Changes to an antibody Fv against a Phocaeicola vulgatus metallo-beta-lactamase domain-containing protein

Target sequence: MHAILNTFKSGVGDCVFMRLIKDDATFSIMIDCGKYTPEINLFIKEKLHKHIDLLIVTHIDDDHINGVCEMLIAMPEITIGKIFYNCYQLLSGEGAF

Starting Fv: VH: QVQLQESGPGLVKPSETLSLTCTVSGFSVSGNLWSWIRQPPGKGLEWIGYIFNDNFANFHSPLKSRVTISVDTSKNQFSLKLSSVTAADTAVYYCAKAEFVYARNRVQPGIIVYWGQGTLVTVSS VL: DIQMTQSPSSLSASVGDRVTITCRASENINDFLAWYQQKQGKAPKLLLYAADNLADGVPSRFSGSGSGTDYTLTISSLQPEDFATYFCQHGFGTTLTFGQGTKLEIK

Co-folded model of the target and the binder:
């Protein structure tokens, strides 16, 4: 098993992606995002295939969540396996925020 | 705690632009999802549109060509402009805070949680 | 946009009755269905989201069910304060649409 870390500069706060790879299987993680950009959109489409296994939002200020919300509006077809929200909420099936 | 208050003219002439402002307290207008909904007297609810920050917006398709929603972070307000109004645009207008819904492994800007009290706008000569 | 059709348009019921209101979407909305209550002269209030999740502070006599295109709001034992108009609303994709409403009159 190996990991690929991708960090995208987004101005206010970075967008961090990690892919855990074992054989042909990939587990994708997104950790915060300050601003959603065309570069990040292309990465999600081509490398993540519009799926994130684990979305982590460490804090609800703009530096961490703004680009996540922008992504959700810009790519409504994206699928998310689990959400850790603001360090104390787990959304694994359903919820609102 | 979150409070939303609509303001603007209650009477608008046909063919002119309806313009409303929502003043938000208890929450920053930045980094949240804001929506306008209207209700013609005695009729149902019609969603007009939402905006996240300045750039991420969607609108009810029949209204899209006439609607602008914008955010003013310095005043903690967001606004609605509806151009070329007719009598059919007479309604109670609500500003509201929307929230994302996570279900079925998807996240959609899917519900309206906090509503203003509404303001009647009449389109009449 | 996805159309939402409620049934019935209105009904009358007695305190203590079980009341059911249905909502049909023109296409699959994948459980992105909310219910709202609106009392006369007031703004709507969220009752349920994601088809069957109660919003905070909503009494447990309210429940939701359904999937795909067909959804149901149930009030298990009607109370005097439940006199209102009820709306379903889809929030699937990028747009929102409300049903036409169901007026519930209490005898």
């Amino acid at each position: 098993m190996h990991a690929i870390l991708n960090t995208f500069k987004s101005g206010v706060g970075d967008c961090v992606f990690m892919r855990l790879i074992k054989d042909d299987a990939t587990f994708s993680i997104m950790i915060d995002c300050g601003k959603y950009t065309p570069e990040i959109n292309l990465f999600i489409k081509e490398k993540l295939h519009k799926h994130i296994d684990l979305l982590i939002v460490t804090h609800i200020d703009d530096d961490h969540i703004n680009g996540v919300c922008e992504m959700l509006i810009a790519m409504p077809e994206i699928t998310i396996g689990k959400i850790f929200y603001n360090c104390y909420q787990l959304l694994s099936g359903e919820g609102a925020f | 705690q979150v409070q939303l208050q609509e303001s603007g003219p209650g009477l608008v002439k046909p063919s002119e632009t309806l313009s409303l402002t929502c003043t938000v307290s208890g929450f920053s207008v930045s980094g949240n999802l804001w929506s306008w909904i209207r209700q013609p007297p005695g009729k149902g609810l019609e969603w007009i549109g939402y905006i996240f920050n300045d750039n991420f917006a969607n609108f009810h398709s029949p209204l899209k060509s006439r609607v602008t929603i914008s955010v003013d972070t310095s005043k903690n307000q967001f606004s609605l402009k509806l151009s070329s109004v007719t009598a059919a645009d007479t309604a109670v207008y609500y500003c509201a805070k929307a929230e994302f819904v996570y279900a079925r492994n998807r996240v959609q800007p899917g519900i309206i949680v906090y509503w203003g009290q509404g303001t009647l706008v009449t389109v009449s000569s | 946009d996805i159309q939402m059709t409620q049934s019935p348009s209105s009904l009358s019921a007695s305190v203590g009755d079980r009341v059911t209101i249905t909502c049909r979407a023109s296409e699959n909305i994948n459980d992105f269905l909310a219910w709202y209550q609106q009392k006369q002269g007031k703004a709507p209030k969220l009752l349920l989201y994601a088809a069957d999740n109660l919003a905070d502070g909503v009494p447990s006599r309210f429940s939701g069910s359904g999937s795909g295109t067909d959804y149901t709001l149930t009030i298990s034992s009607l109370q005097p304060e439940d006199f209102a108009t009820y709306f379903c609303q889809h929030g699937f994709g990028t747009t929102l649409t409300f049903g036409q409403g169901t007026k519930l009159e209490i005898k």

The site combines a helical face of the target, from Asp62 to Ala74, with the stretch from Pro76 to Ile83 and a loop ending at Phe97. Binder residues are labelled heavy or light and numbered sequentially along each chain. All structures here are modelled, so every effect on binding is a prediction rather than a measurement.

The first design combines heavy F52Q and light N53T. Heavy Phe52 rests against target Asn66, Cys69, Glu70 and Ile73, while light Asn53 touches and hydrogen-bonds to target Glu94. Predicted binding goes down, leaving the starting Fv as the current lead. Heavy Gln52 takes over a hydrogen bond to target Asn66 from heavy Asn53 but loses target Glu70, and light Thr53 keeps only its hydrogen bond. Poorer packing may explain the drop.

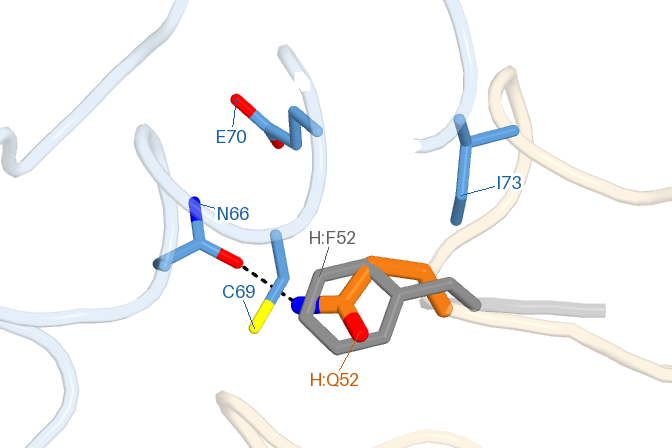
Heavy F52Q, with the old side chain gray, the new one orange, and target Asn66, Cys69, Glu70 and Ile73 blue. These views use one predicted model apiece and draw its polar contacts as dashes; the discussion ignores those that don't recur across predictions.

Heavy S30K and N53L replace residues that hydrogen-bond to target Asp62 and Asn66, respectively. Relative to the current lead, this design is predicted to bind worse. The lysine forms a salt bridge with target Asp62, while the leucine touches target Asn66 without bonding. The charge pair apparently does not repay the combined cost of the changes.

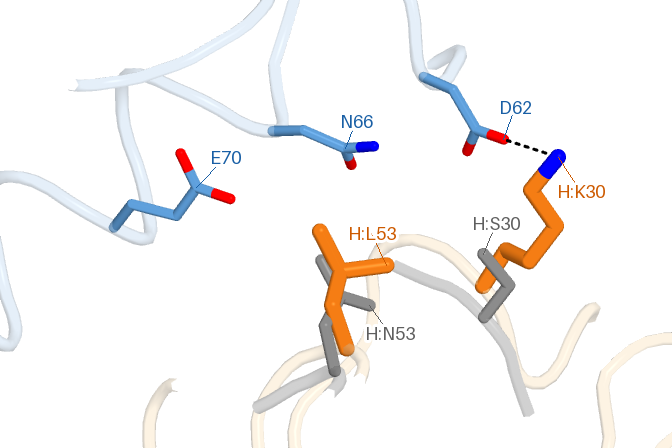
Heavy N53L and S30K beside target Asp62, Asn66 and Glu70.

Heavy N53Y alters the same partner of target Asn66, and heavy E99N changes a residue lying against target Phe97. The result is a predicted hit comparable to the current lead, which stays. The tyrosine only grazes target Asp62 and Asn66, and the new asparagine still meets target Phe97. The lost hydrogen bond seems dispensable.

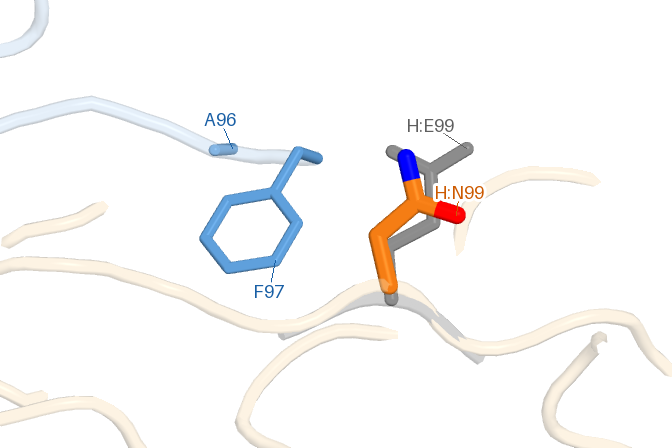
Heavy E99N beside target Ala96 and Phe97.

Next come heavy F56L and N105G. Heavy Phe56 covers target Glu70, Ile73 and Ala74, and heavy Asn105 shares a backbone hydrogen bond with target Ile80. This binder is predicted to match the current lead and is not kept. Leucine gives up only target Ala74, and glycine preserves the backbone bond, which probably explains the tolerance.

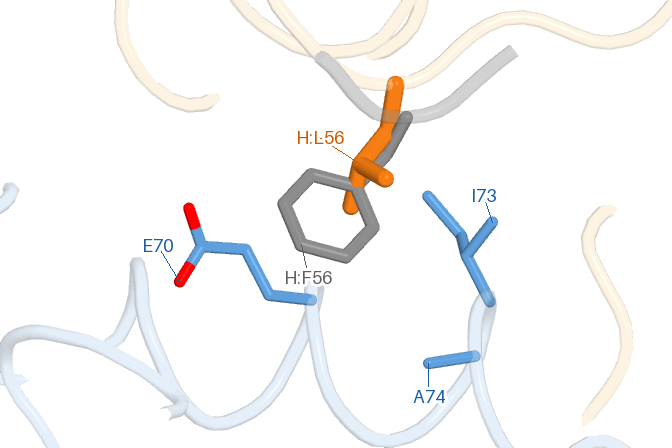
Heavy F56L beside target Glu70, Ile73 and Ala74.

Heavy G31A and F56Y change a glycine that skims target Asp62 and the phenylalanine over target Glu70, Ile73 and Ala74. Predicted affinity goes up, and this design becomes the current lead. The alanine settles against target Asp62, while the tyrosine keeps target Glu70 and Ile73. The added methyl may fill a small gap, though this pair alone cannot assign credit.

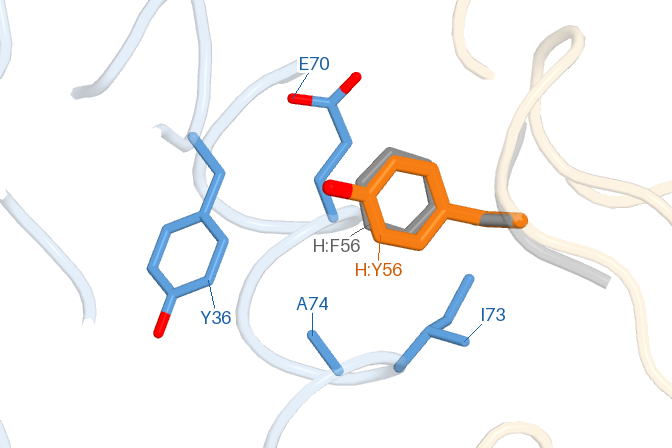
Heavy F56Y with target Tyr36, Glu70, Ile73 and Ala74.

Heavy Y102F comes with light Y49K. Heavy Tyr102 sits among target Ile80, Ile83 and Leu91 through Gly95, with hydrogen bonds to the backbone of target Ile80 and Gly81. Light Tyr49 touches target Gly95 and Ala96. With both in place, the modelled binder appears to match the current lead, which stays. Phenylalanine loses those bonds but keeps the packing, and lysine retains target Ala96. The ring may matter more than its hydroxyl at heavy 102.

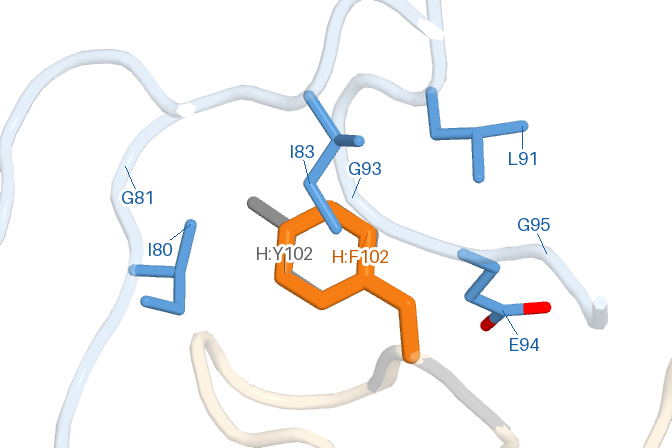
Heavy Y102F among target Ile80, Gly81, Ile83, Leu91 and Glu94.

Heavy Y50R replaces a marginal contact with target Ile73, and light D52S removes a negative charge near target Glu94. Predicted binding stays put, and neither change is kept. Neither new residue holds a steady contact. Heavy Arg104 gains a salt bridge to target Glu94 while heavy Tyr102 loses target Leu91 and Ser92, so gains and losses may cancel.

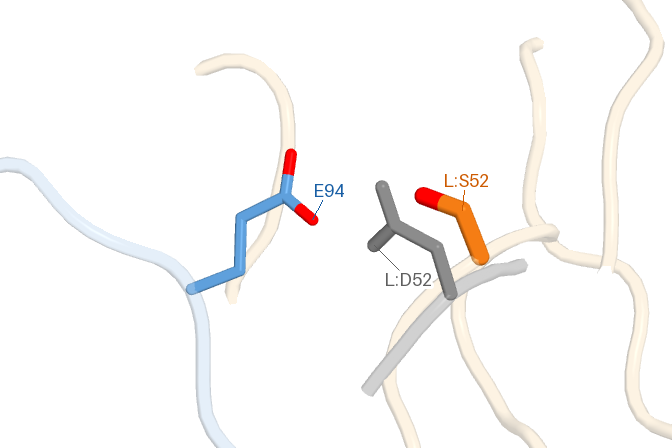
Light D52S beside target Glu94.

Heavy F52L changes the ring over target Asn66, Cys69, Glu70 and Ile73, and heavy I111K changes a residue brushing target Ala96. Relative to the current lead, this design is predicted to bind better, and both changes carry forward. Leucine keeps all those helix partners except target Asn66, and lysine rests on target Ala96. A compact hydrophobic side chain may fit the helix better, but either change could be responsible.

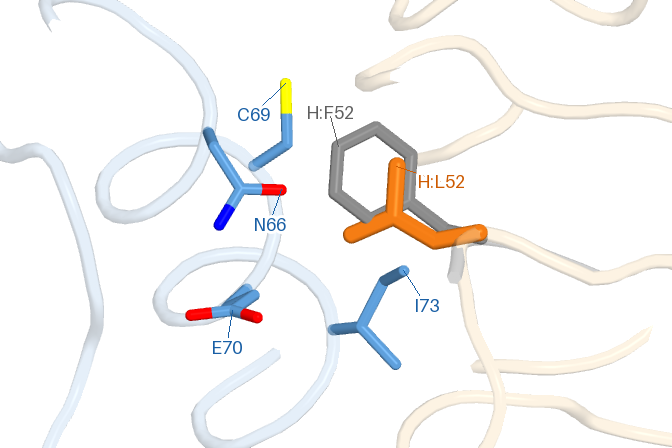
Heavy F52L facing target Asn66, Cys69, Glu70 and Ile73.

Heavy L52M and E99W replace that leucine and the glutamate against target Phe97. The design is a weaker predicted hit than the current lead. Methionine keeps the same helix partners. Tryptophan adds target Ala96, but heavy Lys111 loses that residue and heavy Val107 loses target Phe97. The large ring may crowd its neighbours, or methionine's flexibility may carry a cost.

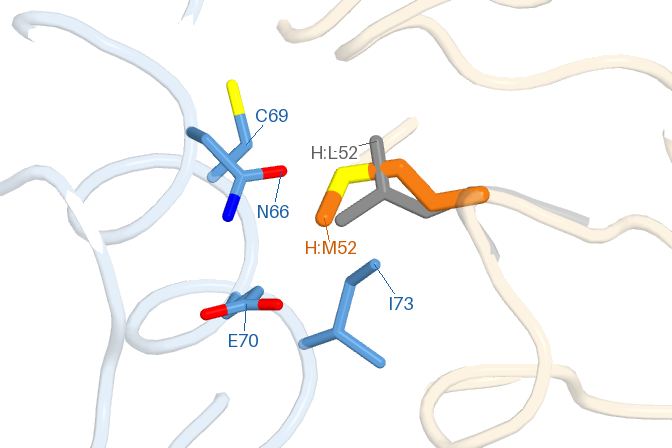
Heavy L52M facing target Asn66, Cys69, Glu70 and Ile73.

Heavy L52A shortens the leucine on target Cys69, Glu70 and Ile73, while heavy Y102F removes the hydroxyl near target Ile80 and Gly81. This binder is predicted to underperform the current lead by a wide margin. Alanine scarcely reaches target Ile73, and phenylalanine stays packed without the hydroxyl's bonds. Since heavy Y102F was tolerated in another pairing, lost helix coverage is the likelier cause.

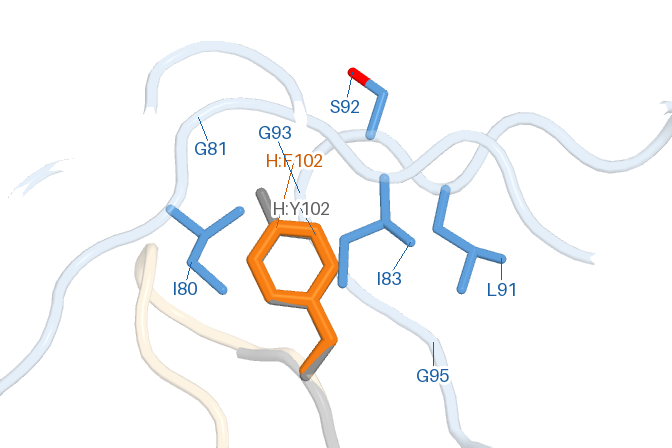
Heavy Y102F among target Ile80, Gly81, Ile83, Leu91 and Ser92.

Heavy Y50D and Y56V replace two tyrosines, the first grazing target Ile73 and the second covering target Glu70 and Ile73. Predicted affinity falls far below that of the current lead. Aspartate makes no stable contact, and valine reaches only target Ile73. Removing both rings probably leaves the helix poorly covered, and an added acid may be unwelcome near this acidic face.

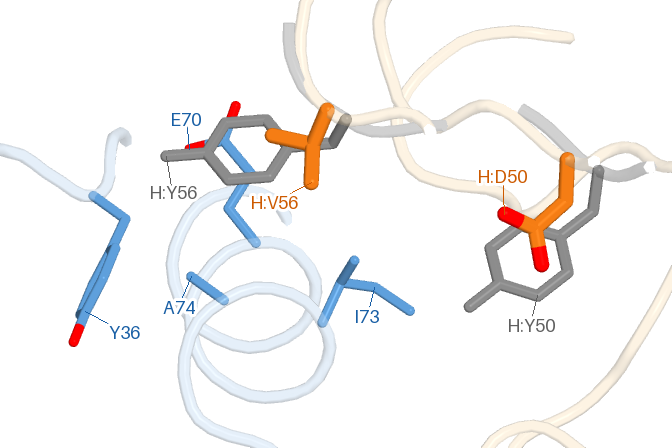
Heavy Y56V and Y50D with target Tyr36, Glu70, Ile73 and Ala74.

Heavy F100I and Y102H both lie in CDR-H3. Heavy Phe100 touches target Cys69, Leu72, Ile73 and Phe97, with a backbone bond to the last, and heavy Tyr102 spans from target Ile80 to the loop around Gly95. With these changes, the modelled binder appears to underperform the current lead badly. Isoleucine retains only packing with target Phe97, and histidine stays near target Ile80, Lys82 and Ile83 but loses the loop. The larger rings probably serve to bridge separate parts of the site.

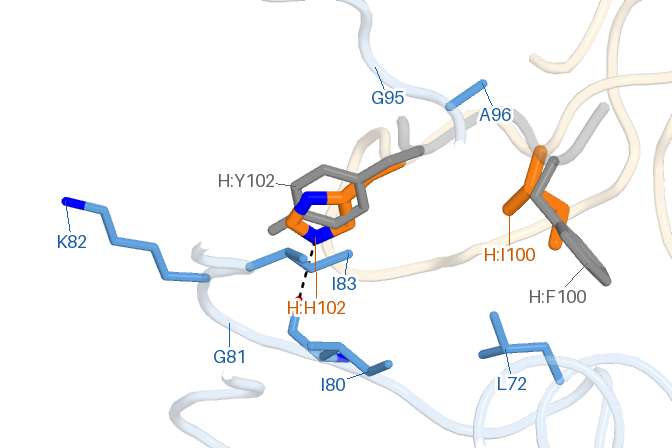
Heavy Y102H and F100I with target Leu72, Ile80, Lys82, Ile83 and Gly95.

Heavy Q108N shortens a residue bonded to the backbone of target Pro76, and light Y49D replaces a framework contact with target Ala96. Predicted binding goes up, making this the current lead. Asparagine keeps the bond, while aspartate has no lasting contact. Heavy Arg106 now bonds to the same backbone and touches target Glu77, although contacts with target Gly95 and Ala96 are lost. A closer fit around target Pro76 may outweigh those losses.

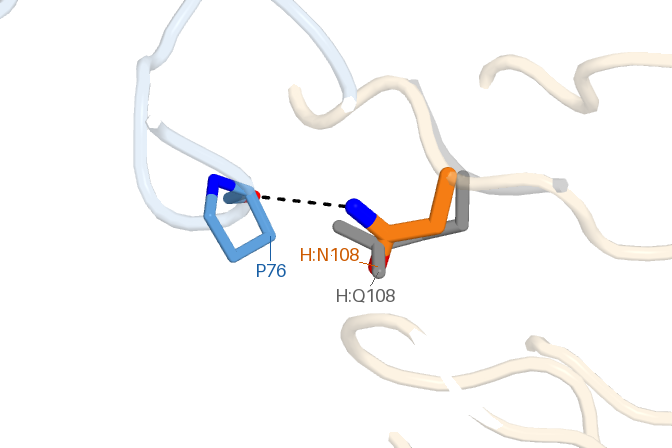
Heavy Q108N beside target Pro76.

Heavy Y50R and L52M revisit the tyrosine skimming target Ile73 and the leucine on target Cys69, Glu70 and Ile73. The result is a weaker predicted hit than the current lead. Arginine stays marginal, and methionine trades target Ile73 for Asn66. Heavy Y50R was tolerated earlier and both methionine designs fall short, which points tentatively to the loss of leucine.

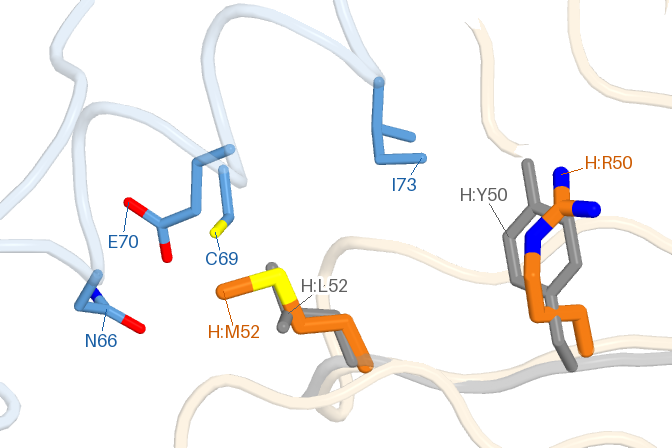
Heavy L52M and Y50R facing target Asn66, Cys69, Glu70 and Ile73.

Heavy A31R changes the alanine against target Asp62 and Asn66, and heavy N105V changes the backbone partner of target Ile80. This binder is predicted to fall far short of the current lead. Its placement on the target is too uncertain for contacts to explain why. Arginine may be too bulky, or valine may resist a loop shape that asparagine and glycine allow.

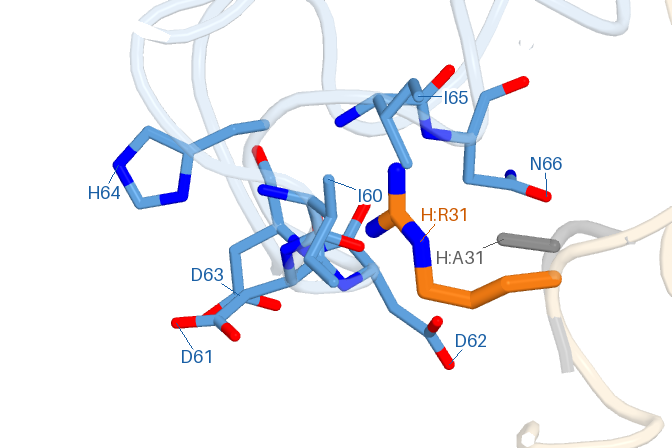
Heavy A31R, laid onto the earlier design's pose, with target Ile60 through Asn66.

Heavy N53D changes an asparagine that now hydrogen-bonds to target Glu70, and light G93D changes a glycine brushing target Pro76. Predicted affinity goes down, so the current lead stays. Light Asp93 rests against target Pro76, but heavy Asp53 puts a negative charge beside target Glu70. Repulsion is a plausible cause.

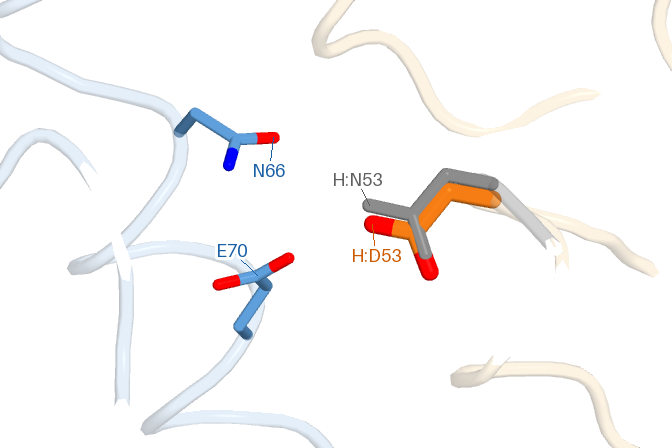
Heavy N53D beside target Asn66 and Glu70.

Heavy Y56F removes the hydroxyl from the ring on target Glu70 and Ile73, and light A55E changes a residue without a regular target partner. With both in place, the modelled binder appears to match the current lead, which is retained. Contacts at both positions are unchanged. The hydroxyl seems optional, hinting that heavy G31A mattered more in the earlier gain.

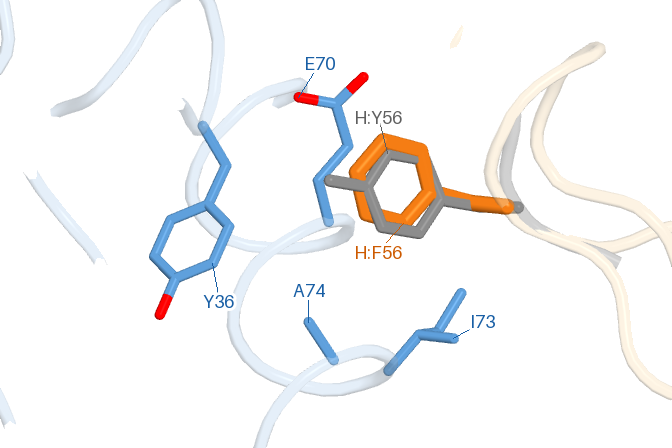
Heavy Y56F with target Tyr36, Glu70, Ile73 and Ala74.

The best design carries heavy G31A, F52L, F56Y, Q108N and I111K with light Y49D. It is predicted to bind far better than the starting Fv, and its interface is modelled with confidence.

Final Fv: VH: QVQLQESGPGLVKPSETLSLTCTVSGFSVSANLWSWIRQPPGKGLEWIGYILNDNYANFHSPLKSRVTISVDTSKNQFSLKLSSVTAADTAVYYCAKAEFVYARNRVNPGKIVYWGQGTLVTVSS VL: DIQMTQSPSSLSASVGDRVTITCRASENINDFLAWYQQKQGKAPKLLLDAADNLADGVPSRFSGSGSGTDYTLTISSLQPEDFATYFCQHGFGTTLTFGQGTKLEIK

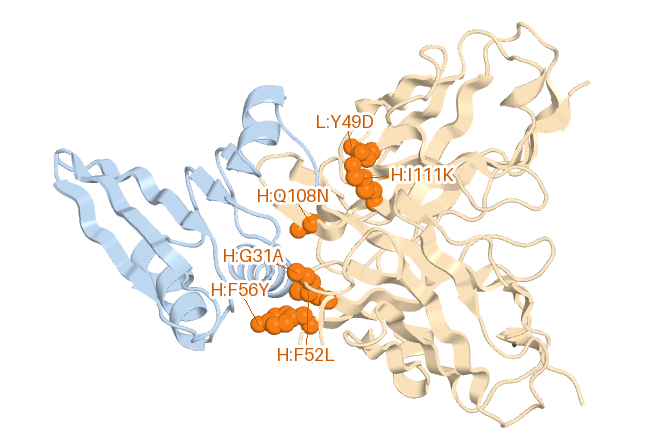
The final complex, with the target pale blue, the binder pale orange and side chains that differ from the start as orange spheres.

The predictions favor hydrophobic coverage of target Cys69, Leu72 and Ile73, supplied by leucine at heavy 52, phenylalanine at heavy 100 and an aromatic ring or leucine at heavy 56. They also favor tyrosine, or perhaps phenylalanine, at heavy 102 against target Ile80 and Ile83. Around this core, a small alanine at heavy 31 meets target Asp62 and Asn66, while heavy Asn105 hydrogen-bonds to the target backbone at Ile80, and heavy Arg106 and Asn108 do so at Pro76.

Because the changes come in pairs, advice on any single position is an inference. The predictions favor avoiding glutamine, methionine or alanine at heavy 52, an acid at heavy 53 near target Glu70, and tryptophan at heavy 99. They argue most strongly against uncovering the helix, replacing the rings at heavy 100 and 102 with smaller side chains, or combining a bulky heavy 31 with a beta-branched heavy 105.